Side-chain swaps in a nanobody designed against a RidA family protein

The target was a RidA family protein from Rhodobacterales: MAQSIHVPGLQHTPPIPNAARVGPLLESGGIVGVDPATRQVPEDLAGQCAQMFANMRAILAAAGAEPSQVVKLTVWMVPGAGKEALDAEWLAMWPDAAQRPARQTFDGALKAPVRIQCAFTAWGGVKPHPTKVAAV

The starting binder was a nanobody of 120 residues: QVQLQESGGGSVQAGGSLRLSCVASGSVDSIISMDWYRQAPGKQRELVAGIFDGGTTIYGDFVKGRFTISRDNAKNTVYLQMDSLKPEDTAVYYCAARVRISRYGYKLYWGHGTQVTVSS

Residues are numbered sequentially along each chain, without an antibody numbering scheme. Every verdict on binding rests on the scoring of a predicted interface, so structures and outcomes alike were computed rather than measured.

The site was largely helical and rich in acidic residues. At its centre, the target's Ala88, Leu91 and Ala92 formed a nonpolar patch, covered by the binder's Ile32 from CDR1 and Phe52 and Ile58 from CDR2. From CDR3, Arg98 and Arg103 made salt bridges to the target's Glu89 and Glu66, while Tyr104 and Tyr106 added packing and hydrogen bonds. Framework residues reached the target's Asp44, Ala46 and Glu84. Each candidate was made from the best design so far, called the baseline, and compared with it.

The first candidate swapped glycine 105 to alanine in CDR3 and was computed to be unfavorable. Either residue only grazed the target's Arg57, but the neighbouring binder residue, Tyr106, lost its backbone hydrogen bond to that arginine and its hydrogen bonding to the target's Glu89. Glycine allows backbone shapes that other residues resist, so even an added methyl group may have shifted the loop.

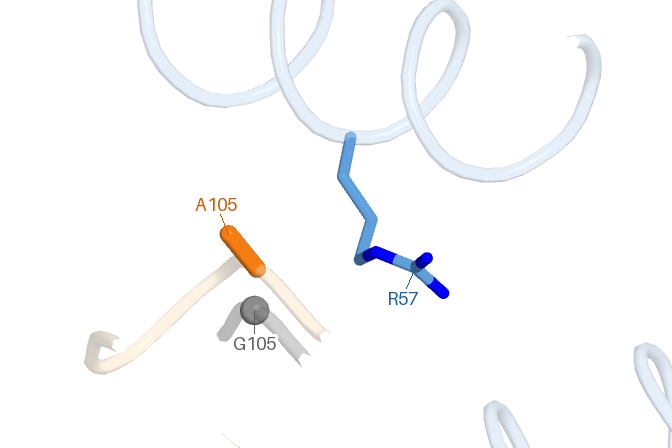
Glycine 105 to alanine is shown beside the target's Arg57, with the old residue in gray, the new in orange and the target in blue. Each close-up shows one of several predicted models, with close polar atoms joined by dashes; only those that persist from model to model count as bonds in the text.

Swapping tyrosine 59 to phenylalanine, arginine 98 to tyrosine and tyrosine 106 to methionine was computed to be strongly unfavorable. The candidate could not be placed reliably on the target. In the baseline, the binder's Tyr59 had hardly met the target, whereas Arg98 and Tyr106 had both engaged the target's Glu89. Taking a positive charge and a hydroxyl away from that carboxylate was a plausible cause, though no single swap could be blamed.

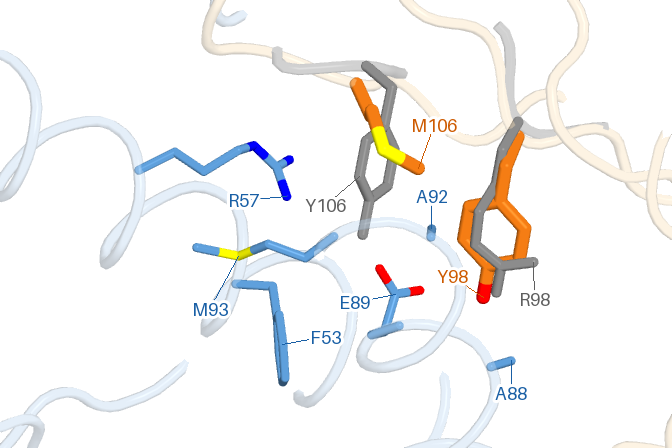
Tyrosine 106 to methionine and arginine 98 to tyrosine are overlaid on the baseline pose near the target's Arg57, Ala88, Glu89 and Ala92.

Lysine 107 to tryptophan, in CDR3, was computed to be neutral. The lysine had no lasting contact, and the tryptophan merely brushed the target's Gln51. A large ring generally helps only when it has a surface to lie against, and this one apparently found little. The starting design remained the baseline.

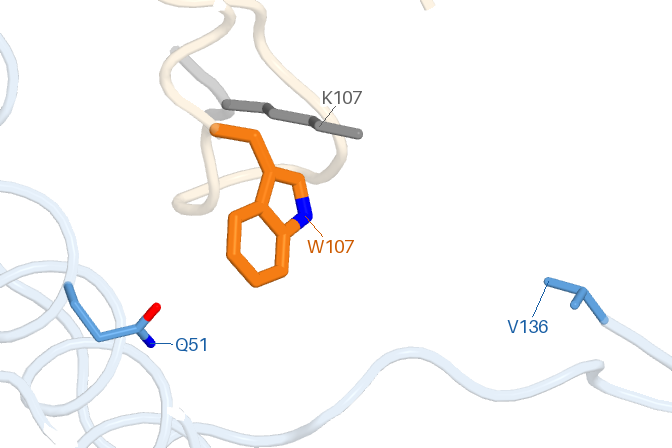
Lysine 107 to tryptophan is shown with the target's Gln51 and Val136.

The next candidate combined arginine 98 to asparagine, arginine 103 to glutamine and tyrosine 104 to glycine, and the computed effect was very unfavorable. No dependable model of the complex emerged. The swaps removed the charges that had paired with the target's Glu89 and Glu66, along with the ring that had rested on its Glu66 and Pro67. CDR3 had probably lost too many anchors at once.

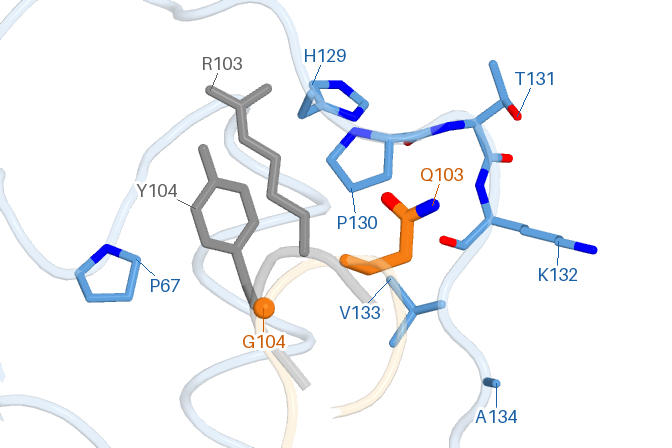
Tyrosine 104 to glycine and arginine 103 to glutamine are overlaid on the baseline pose near the target's Pro67, Pro130 and Val133.

Isoleucine 101 to valine, tyrosine 104 to lysine and tyrosine 106 to lysine were together computed to be strongly unfavorable, and the binder's placement was uncertain. Its Ile101 had made no stable contact, so suspicion fell on the loss of the tyrosines. Lysine might seem a natural partner for the target's Glu66 and Glu89, but a flexible charged chain cannot supply the flat packing face of a ring.

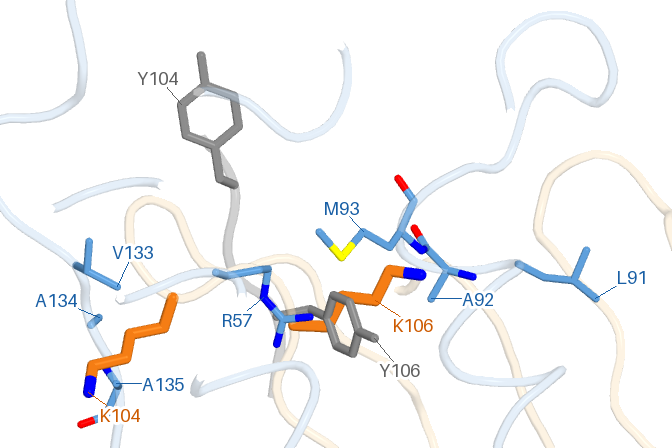
The swaps of tyrosines 104 and 106 to lysine are overlaid on the baseline pose near the target's Arg57, Ala92 and Met93.

A candidate with threonine 56 to glutamate, tyrosine 59 to asparagine and tyrosine 104 to tryptophan was computed to be favorable. In CDR2, Thr56 had only skimmed the target's Leu91, while Glu56 lay against it and formed a salt bridge with the target's Arg100. Position 59 stayed at the fringe. Trp104 gave up the tyrosine's hydrogen bond to the target's Glu66 but spread across its Glu66, Pro67 and Ser68. Elsewhere, the binder's Ile58 gained contact with the target's Glu84 and Asp87, and framework Tyr37 left the target's Ala46. The credit could not be divided from this result, and all three swaps entered the baseline.

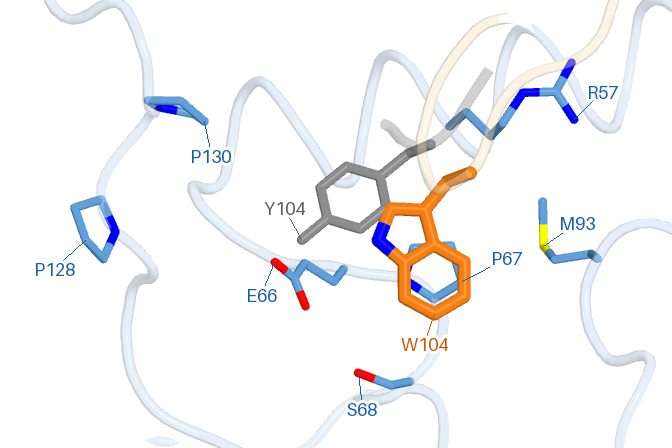
Tyrosine 104 to tryptophan is shown with the target's Glu66, Pro67 and Ser68.

Returning asparagine 59 to tyrosine and tryptophan 104 to tyrosine, while swapping arginine 103 to proline, was computed to be markedly unfavorable. Pro103 touched the target's Pro130 and Val133, but the salt bridge to its Glu66 was gone. Tyr104 recovered the hydrogen bond to that glutamate and no longer covered the target's Ser68. Since both tyrosines had been present at the start, the proline was a likely contributor, through lost charge or a stiffer loop, but it was not tested alone.

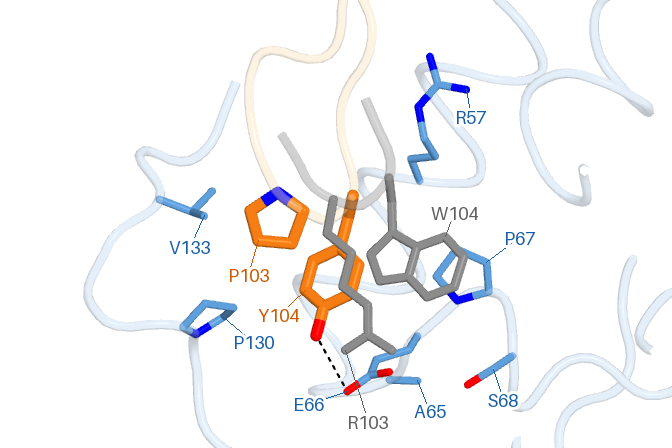
Tryptophan 104 to tyrosine and arginine 103 to proline are shown with the target's Arg57, Glu66, Pro67, Pro130 and Val133.

On its own, glutamate 56 back to threonine was computed to make no appreciable difference. The salt bridge to the target's Arg100 disappeared and contact with its Leu91 faded, while the binder's Tyr37 returned to the target's Ala46. Surface salt bridges often yield little because both partners must give up contact with water. Glu56 stayed in the baseline, but the earlier gain now seemed more likely to belong to position 104, position 59 or both.

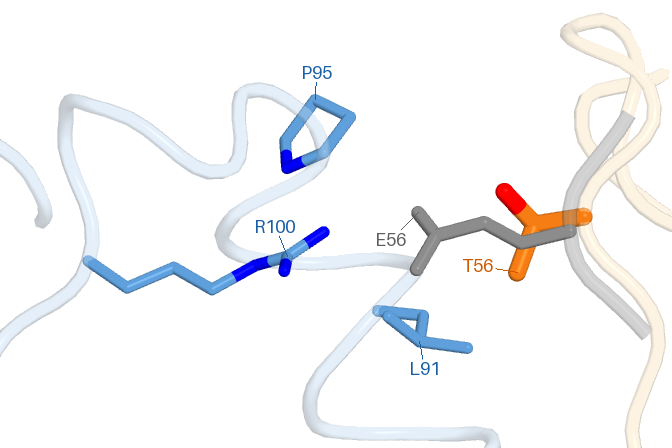
Glutamate 56 to threonine is shown with the target's Leu91, Pro95 and Arg100.

Tryptophan 104 to valine was computed to be unfavorable. Where the indole had spanned the target's Glu66, Pro67 and Ser68, valine reached only Pro67. This suggested that the position needed breadth as well as nonpolar character.

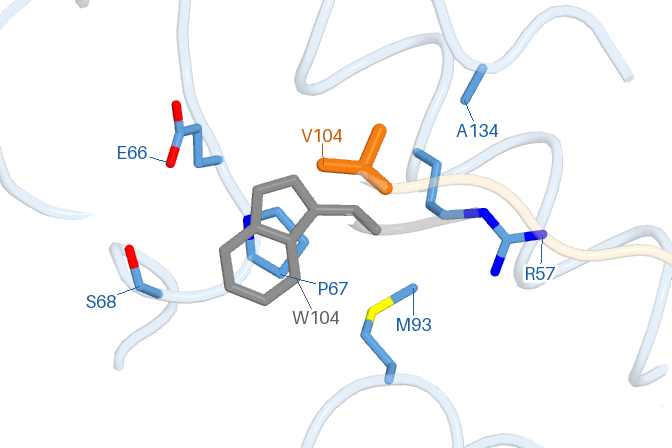
Tryptophan 104 to valine is shown with the target's Glu66, Pro67 and Ser68.

For lysine 107 to glutamate, the computed outcome was favorable. Neither side chain held a steady contact with the target, so the contacts did not explain the gain. Tryptophan had removed the same positive charge without benefit on an earlier baseline, which hinted that the negative charge mattered, perhaps by influencing the shape of the arginine-rich CDR3. Glu107 was carried forward.

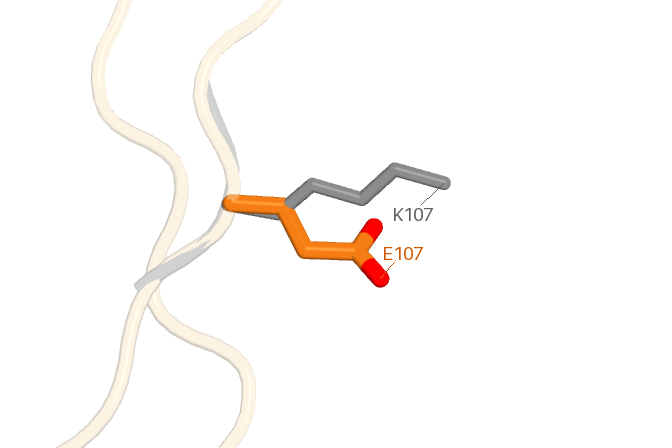
Lysine 107 to glutamate is shown with no target residue close enough to be drawn.

Glutamate 56 to tryptophan, the binder's arginine 100 to isoleucine and tyrosine 106 to asparagine came next, and the set was computed to be highly unfavorable. It gave no trustworthy pose. In the baseline, Glu56 had met the target's Leu91 and Arg100, and the binder's own Arg100 had grazed the target's Ala92. Tyr106 had both leaned on and hydrogen bonded to the target's Glu89. Asparagine was probably too short to do the same, although the other swaps may have contributed.

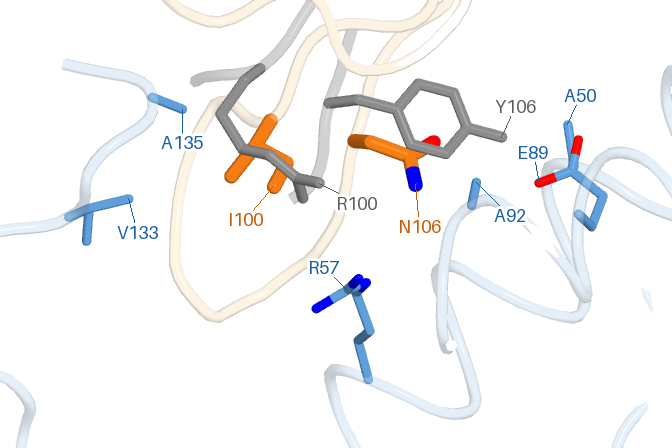
Tyrosine 106 to asparagine and the binder's arginine 100 to isoleucine are shown with the target's Arg57, Glu89 and Ala92.

Combining glutamate 56 to aspartate, arginine 98 to aspartate and glycine 105 to valine was computed to be strongly unfavorable, with no reliable placement. In the old pose, Asp98 would have faced the target's Glu89 with a like charge where a salt bridge had been. Valine also added bulk where even alanine had been unfavorable. Either seemed a likelier cause than shortening the acid at position 56.

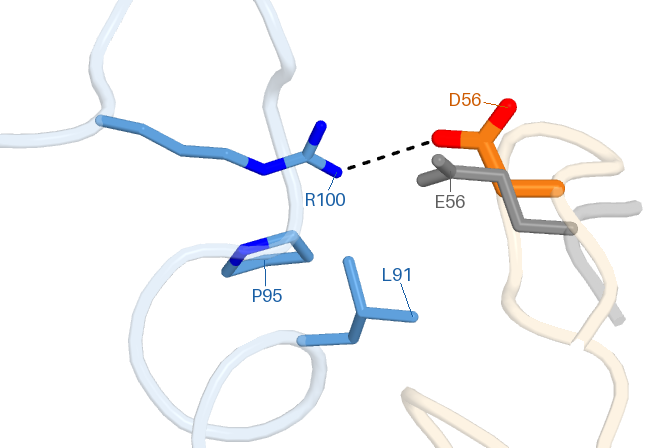
Glutamate 56 to aspartate is shown with the target's Leu91, Pro95 and Arg100.

Another candidate carried glutamate 56 to isoleucine, isoleucine 58 to valine and the binder's arginine 100 to tyrosine, and was computed to be about level with the baseline. Ile56 kept contact with the target's Leu91 without the salt bridge, Val58 covered only the target's Asp87 and Ala88, and Tyr100 found no steady partner. Other contacts shifted in both directions, including the loss of the salt bridge from framework Arg45 to the target's Asp44. An even result can conceal opposing effects, and the baseline was left unchanged.

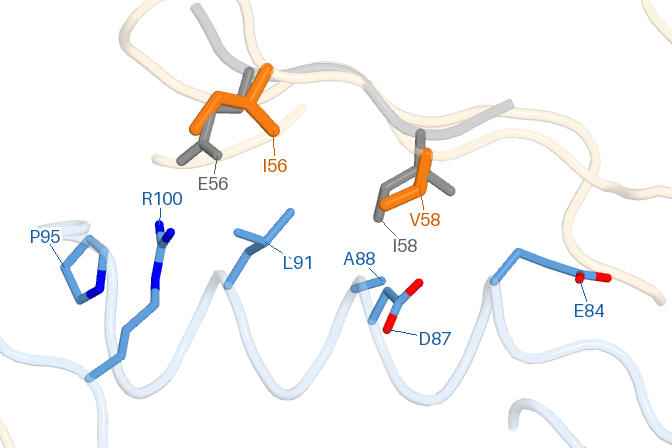
Isoleucine 58 to valine and glutamate 56 to isoleucine are shown with the target's Asp87, Ala88, Leu91 and Arg100.

With isoleucine 32 to valine, the binder's arginine 100 to glycine and tryptophan 104 to phenylalanine, the computed result was very unfavorable. Val32 drew back from the target's Ala92, Gly100 lost the arginine's light touch on the same residue, and Phe104 fell short of the target's Ser68. Every side chain had shrunk, so several packing losses may have added up, and the glycine may also have loosened CDR3.

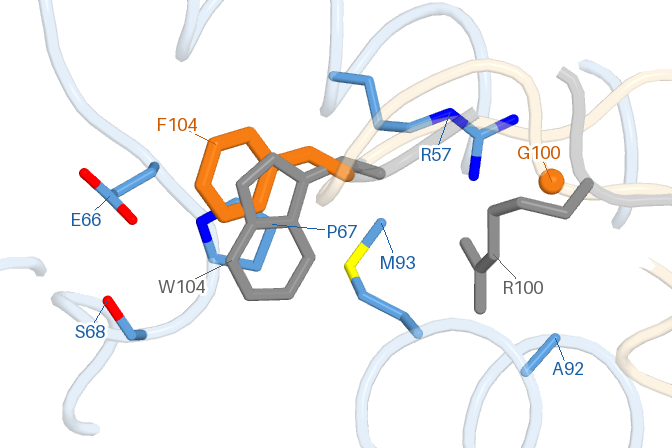
Tryptophan 104 to phenylalanine and the binder's arginine 100 to glycine are shown with the target's Glu66, Pro67, Ser68 and Ala92.

The single swap of tryptophan 104 to isoleucine was computed to be unfavorable. Ile104 sat against the target's Ala61 and Pro67, leaving its Glu66 and Ser68, and the binder's Ile32 lost its packing against the target's Ala92. New hydrogen bonds to the target's Arg57, from the Ile104 backbone and from Tyr106, evidently did not compensate. As with valine, a branched aliphatic group seemed a poor substitute for a broad ring.

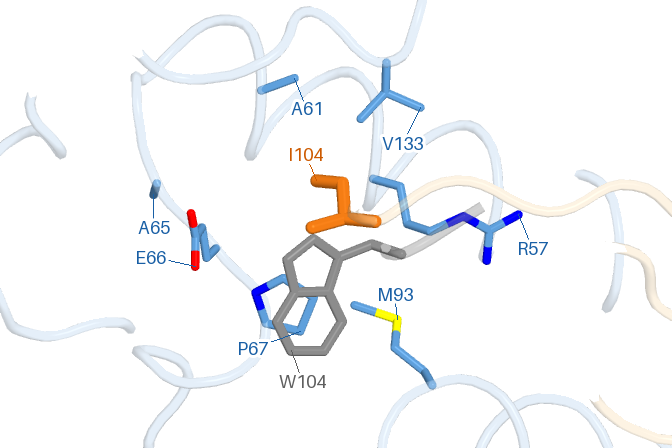
Tryptophan 104 to isoleucine is shown with the target's Arg57, Ala61, Glu66 and Pro67.

Isoleucine 58 to valine, this time alone, was computed to be favorable and was kept. The shorter CDR2 side chain stayed on the target's Asp87 and Ala88 and released its Glu84 and Leu91. The binder's Leu47 gained contact with the target's Ala85, while the binder's Asp61 lost a backbone hydrogen bond to the target's Glu84. Less bulk may have let the neighbouring framework settle against the helix. The result also suggested that the accompanying swaps at positions 56 and 100 had masked this benefit earlier.

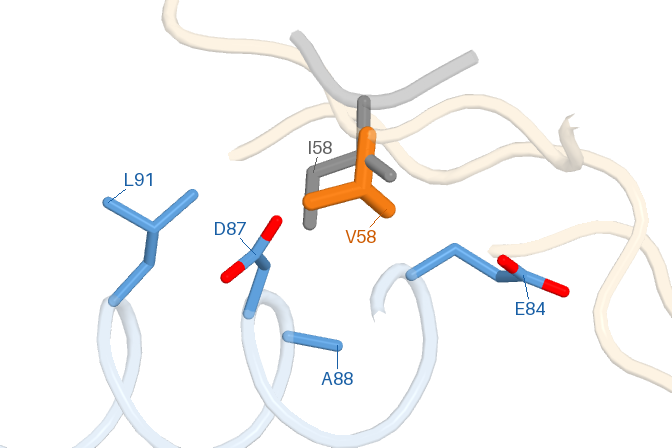
Isoleucine 58 to valine is shown with the target's Glu84, Asp87, Ala88 and Leu91.

That candidate was the best design overall: QVQLQESGGGSVQAGGSLRLSCVASGSVDSIISMDWYRQAPGKQRELVAGIFDGGETVNGDFVKGRFTISRDNAKNTVYLQMDSLKPEDTAVYYCAARVRISRWGYELYWGHGTQVTVSS

It carried threonine 56 to glutamate, isoleucine 58 to valine, tyrosine 59 to asparagine, tyrosine 104 to tryptophan and lysine 107 to glutamate. It was computed to be far more favorable than the start, and its interface was predicted with confidence.

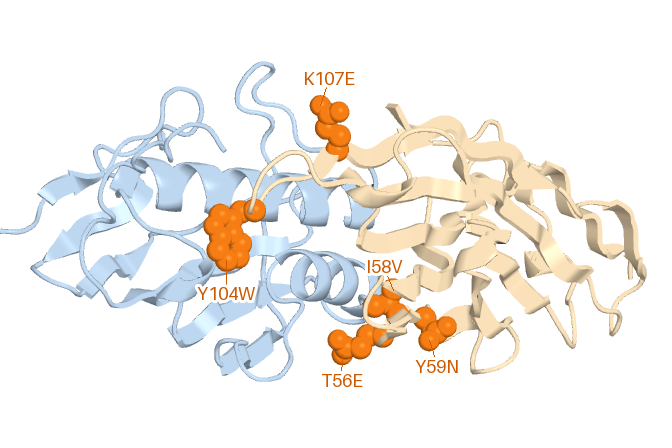
The whole final complex is shown with the target in pale blue, the binder in pale orange and the side chains that differ from the start as orange spheres.

Taken together, the predictions favored a binder that covered the target's Ala88, Leu91 and Ala92 with nonpolar side chains: Ile32, Phe52 and a compact valine at 58. In CDR3 they favored a broad tryptophan at 104 over the target's Glu66, Pro67 and Ser68, and a glycine at 105. Every baseline also answered the target's Glu89 with Arg98 and Tyr106, and its Glu66 with Arg103, although the evidence for those binder residues came only from combined swaps. Glutamate was favored at 107 without a direct contact, position 56 accepted threonine as readily as glutamate, and the role of Asn59 remained unresolved. The predictions argued against smaller aliphatic residues at 104, added bulk at 105, and combinations that stripped CDR3 of the arginines and aromatic rings facing the target's glutamates.